# Shaping a nanobody against a bacterial VOC family protein

A leucine sits between two aspartates in a loop of our target, a bacterial VOC family protein. Around it, helices, strands and other loops form a site that mixes nonpolar and charged side chains. Every structure and outcome discussed here is computed, and none is measured.

Target sequence: MIRGFDHIVLTVSDPEATAAFYDRALGLPMLRQGGRLAMACGSQKINLHRAGAEIVPHAARPTPGGADFCLRASCPLDAVIRRLEEAGVALEMGPVQRSGALGSMQSVYFRDLDGNLVEIADYQGID

Starting nanobody: QVQLQESGGGLVQAGGSLRLSCAASGSGLRLLQVGWYRQAPGKEREFVAAIYLNGYTNYADSVKGRFTISRDNAKNTVYLQMNSLKPEDTAVYYCAVIVFTSELGSYWGQGTQVTVSS

Residues are numbered sequentially along each chain, without an antibody numbering scheme. The leucine is the target's L113, and the starting binder meets it with all three CDR loops. Substitutions are always in the binder, and each mutant is built on and compared with the baseline, the best design so far.

## 1. What does N58K+I98W do to the starting design?

The mutant is a better predicted binder. In CDR3, I98 rests on the target's F21 and L113, while the broader tryptophan also reaches R24, G88 and V89. In CDR2, N58 only grazes the target's E92, whereas lysine forms a salt bridge with it, despite the like charge of nearby R111. Either substitution could be responsible, and both enter the baseline.

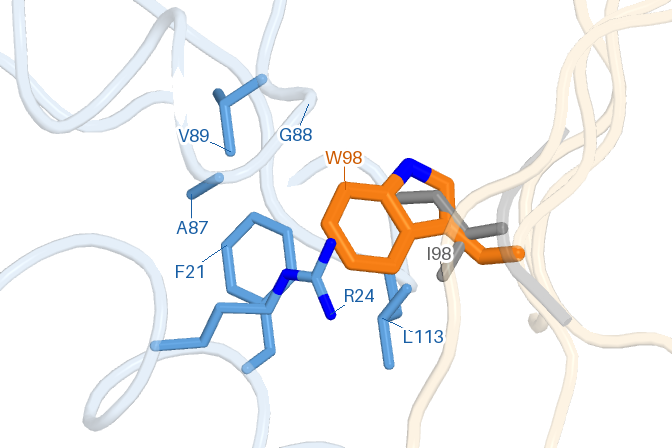
I98W near F21, R24 and L113, with the old side chain gray, the new one orange and target residues blue. Throughout, dashed lines are the polar contacts of just the one model drawn; only those that persist from model to model count as bonds in the text.

## 2. How does CDR1 respond to R30Q+L32V?

The modelled interface deteriorates sharply. Neutral glutamine cannot keep R30's salt bridge to the target's D14. The shorter valine still touches the target's L113 but no longer reaches A17. Both losses may matter.

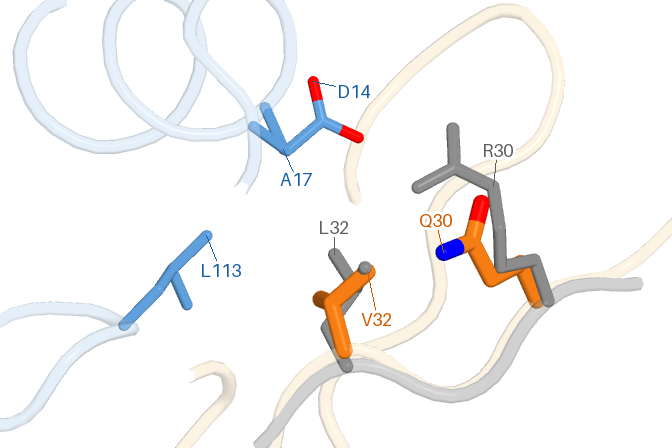
R30Q+L32V beside the target's D14, A17 and L113.

## 3. What happens with the reversal W98I?

It comes out behind in the prediction. Isoleucine keeps the target's F21 and L113 but gives up R24, G88 and V89, and hydrogen bonds gained elsewhere do not compensate. Since K58 stays, this mutant isolates the value of tryptophan, which probably lies in its wider coverage.

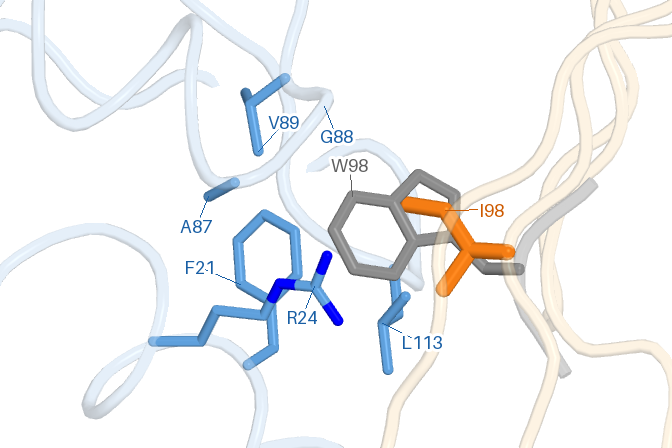
W98I among the target's F21, R24, V89 and L113.

## 4. Where does Q33Y+K58H lead?

This pair is predicted to bind far more weakly. Q33 in CDR1 lies against the target's L113, which tyrosine hardly meets despite its size. Histidine, shorter than lysine and mostly neutral, loses the salt bridge to the target's E92. Their separate effects are unknown.

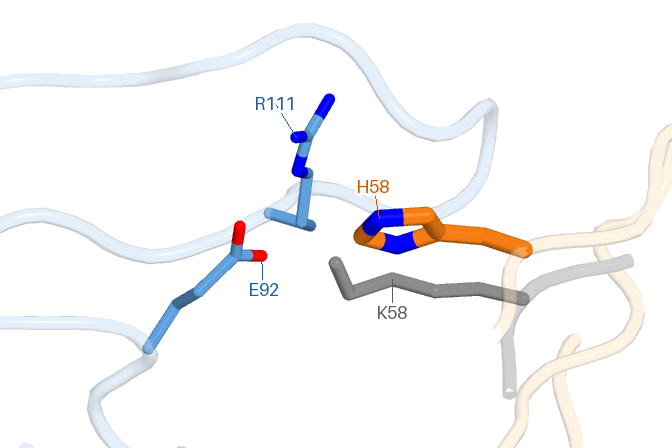
K58H beside the target's E92 and R111.

## 5. What about K58N+W98L?

The mutant is a much poorer predicted binder. Asparagine gives up the salt bridge to the target's E92, and leucine keeps only F21 from tryptophan's patch. Being nonpolar may not be enough at position 98, though the two losses are entangled.

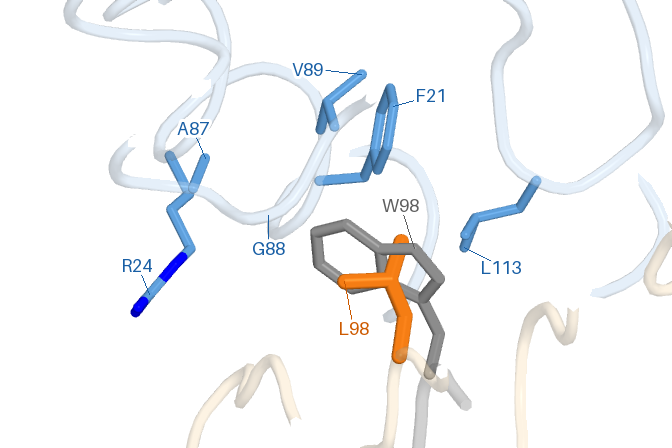
W98L among the target's F21, R24, V89 and L113.

## 6. How does N54V+W98S fare?

It falls far behind in the prediction, with no reliable bound arrangement. In the baseline, N54 of CDR2 hydrogen-bonds to the target's backbone at P64 and D114, which a valine side chain cannot do. Serine also removes the large ring at 98. Either could undermine the complex.

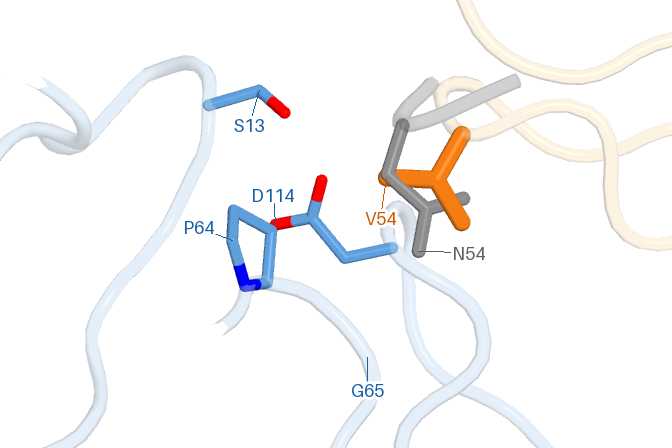
N54V near the target's S13, P64 and D114.

## 7. What follows from Y52D+S106W?

Predicted binding is severely impaired, and the nanobody cannot be placed with confidence. Y52 of CDR2 normally lies across the target's R111, L113, D114 and G115. Aspartate trades that ring for a negative charge near D114, while tryptophan adds bulk in CDR3 where S106 only skims the target. The cause could be either or both.

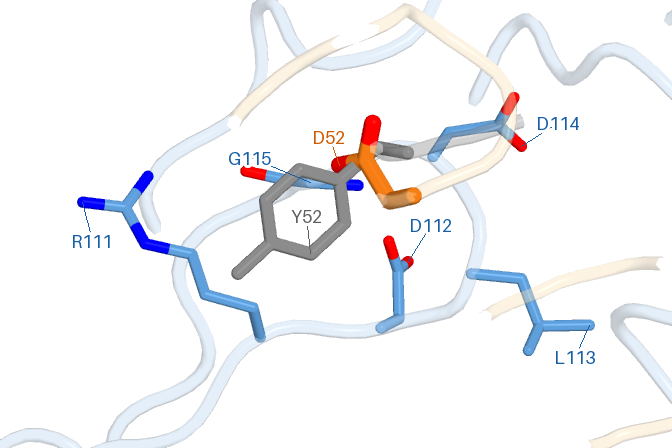
Y52D near the target's R111, L113 and D114.

## 8. What does Y52G do alone?

The mutant is predicted to bind much more weakly, again without a dependable pose. Glycine brings neither charge nor bulk, so the likely cause is the missing ring over the target's L113 loop, perhaps along with a floppier CDR2.

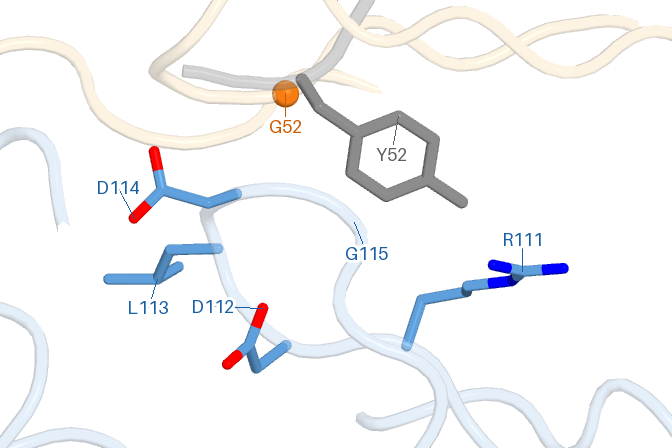
Y52G near the target's R111, L113 and G115.

## 9. How does F100D affect CDR3?

The modelled interface deteriorates. F100 leans on A17 in a target helix, whereas aspartate loses that contact and sits near the target's negative D14. Lost packing and repulsion plausibly both contribute.

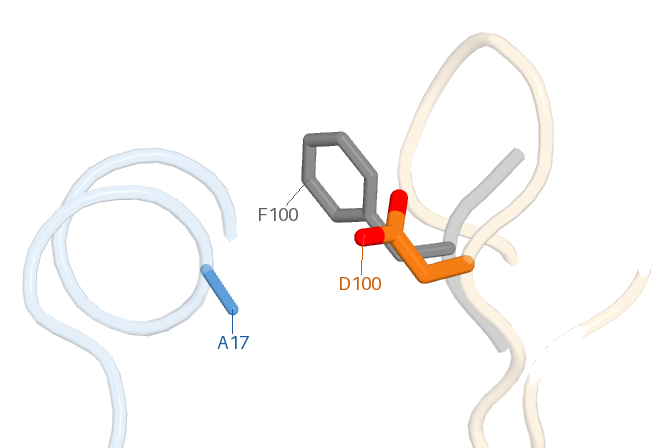
F100D beside the target's A17.

## 10. What comes of Y56F+L104I+S106A?

The mutant comes out ahead in the prediction. In CDR3, isoleucine keeps L104's contacts with the target's A20 and F21 and adds R24. Alanine at 106 settles against the target's G88, although W98 loses its own contact there. Position 56 in CDR2 has no lasting contact before or after. A snugger CDR3 may explain the gain, but no substitution is isolated, and all three join the baseline.

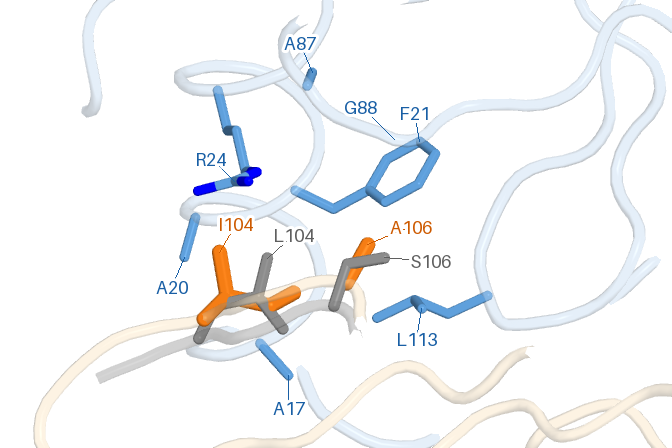
L104I+S106A near the target's A20, F21, R24 and G88.

## 11. What does Y52D do on this baseline?

It is predicted to impair binding greatly, leaving no trustworthy pose. Aspartate now does this without S106W. Since glycine has a similar effect, losing the ring over the target's L113 loop seems explanation enough, even without repulsion from D114.

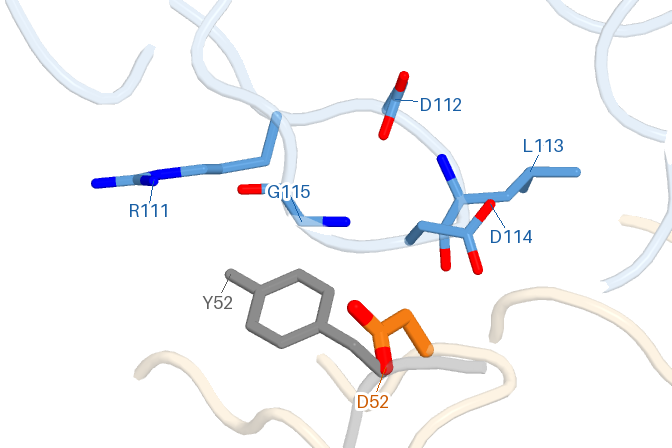
Y52D near the target's R111, L113 and D114.

## 12. What changes with N54S?

The modelled interface improves. Serine gives up asparagine's hydrogen bond to the target's P64 backbone, yet still nestles against P64 and D114 and keeps the hydrogen bonds with D114. The binder's W98 also regains the target's G88. A smaller polar side chain may fit more easily, though the contacts do not fully explain the gain. S54 is carried forward.

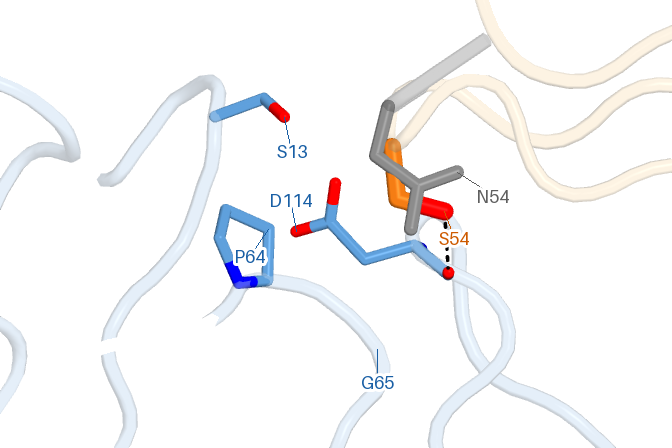
N54S near the target's P64 and D114.

## 13. What is the effect of L29F+K58N?

The result is a poorer predicted binder. Position 29 in CDR1 makes no stable target contact with either side chain. In this baseline K58 only brushes the target's E92 and R111, and asparagine brushes just R111. These faint contacts say little about the cause.

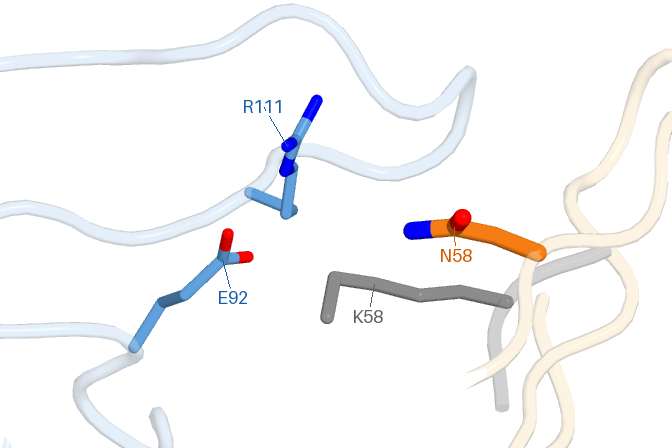
K58N beside the target's E92 and R111.

## 14. How does Y52W+I104S compare?

It is predicted to bind far more weakly. Tryptophan keeps tyrosine's contacts and adds a hydrogen bond to the target's D112 backbone. Serine keeps a backbone hydrogen bond to the target's R24 but loses the packing on A20, F21 and R24, and the binder's W98 slips off G88 and V89. That makes I104S the likelier cause, without clearing Y52W.

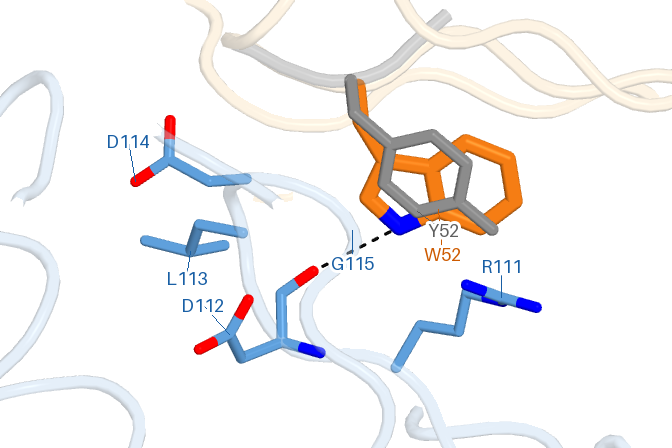
Y52W near the target's R111, D112 and L113.

## 15. And what of F100S?

The mutant comes out behind in the prediction. Serine holds no steady contact, and the binder's L32 also leaves the target's A17. With neutral serine and charged aspartate both disfavored, the phenylalanine's packing itself appears to matter.

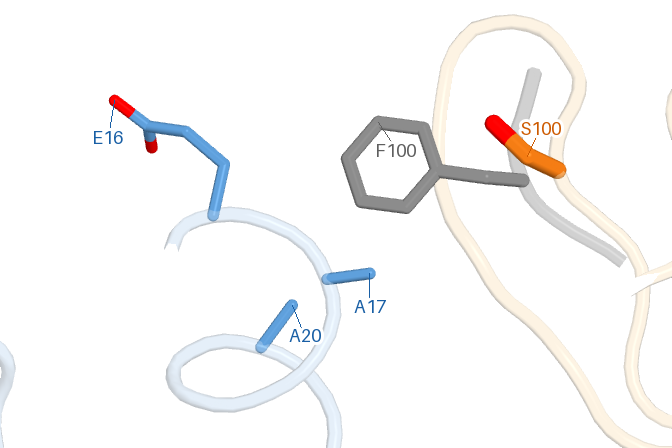
F100S near the target's E16, A17 and A20.

## 16. What does W98N do?

The modelled interface deteriorates greatly. Asparagine touches only the target's L113, abandoning F21, R24, G88 and V89. A small polar side chain seems to suit this broad, largely nonpolar patch even less than isoleucine does.

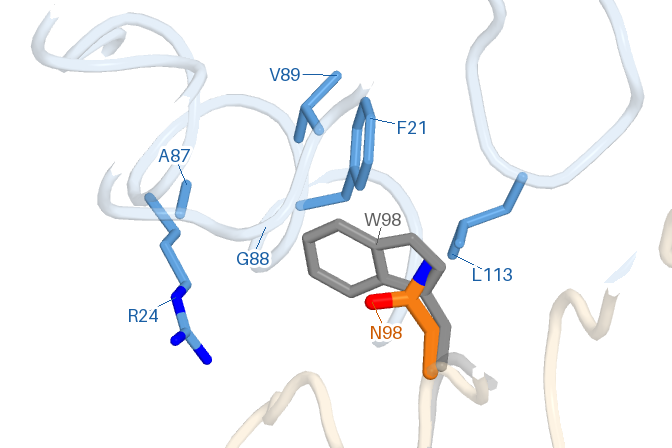
W98N among the target's F21, R24, V89 and L113.

## 17. Where does R30V+K58D+I104D leave the design?

It is a far poorer predicted binder, with no convincing placement on the target. Valine removes the charge that pairs with the target's D14. One aspartate would lie near the target's negative E92, and the other against nonpolar A20 and F21. Any of these could contribute.

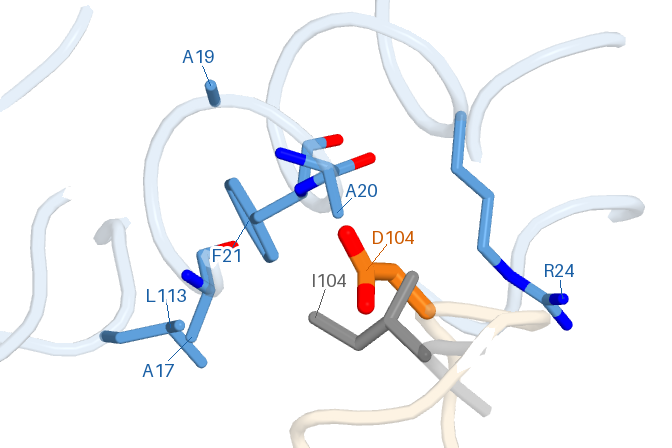
I104D near the target's A20, F21 and R24, with the mutant laid onto the baseline's pose.

## 18. What results from I104E+G105S?

The pair is predicted to impair binding severely. Glutamate touches the target's A17 and A20 and hydrogen-bonds to the F21 backbone, but loses isoleucine's packing on F21 and R24 and forms no salt bridge with R24. Position 105 only skims R24 either way. Lost nonpolar contact is a plausible cause, though replacing glycine could also strain CDR3.

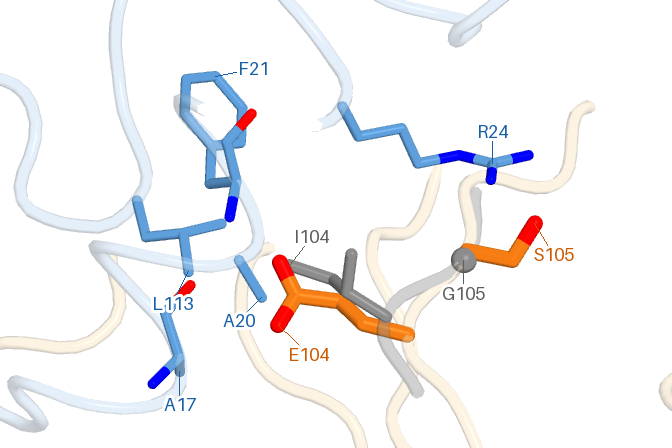
I104E+G105S near the target's A17, A20, F21 and R24.

## What does this target want from a binder?

The best design is mutant 12, which carries N54S+Y56F+N58K+I98W+L104I+S106A. It is predicted to bind far more tightly than the starting nanobody, and its interface is modelled with confidence.

Final nanobody: QVQLQESGGGLVQAGGSLRLSCAASGSGLRLLQVGWYRQAPGKEREFVAAIYLSGFTKYADSVKGRFTISRDNAKNTVYLQMNSLKPEDTAVYYCAVWVFTSEIGAYWGQGTQVTVSS

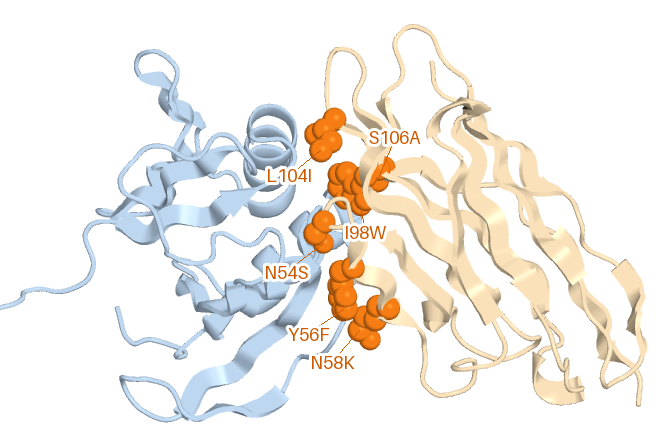
The final complex, with the target pale blue, the binder pale orange and side chains that differ from the start as orange spheres.

The predictions favor surrounding the target's L113, as the binder's L32, Q33, Y52, L53 and W98 do. The clearest preferences are for large rings: tyrosine at 52 over the L113 loop, tryptophan at 98 spanning F21 to V89, and phenylalanine at 100 against A17. At 54, small polar serine is favored over asparagine beside the target's D114.

Evidence from combined substitutions is less certain. It favors a branched nonpolar side chain at 104 against the target's A20 and F21, a small one at 106 by G88, and arginine at 30 facing D14. Lysine at 58 may help near the target's E92, although its salt bridge does not persist.

Above all, the predictions argue against shrinking the rings at 52, 98 and 100, and against putting polar or acidic side chains on the target's nonpolar patches, where an added hydrogen bond does not appear to repay lost packing.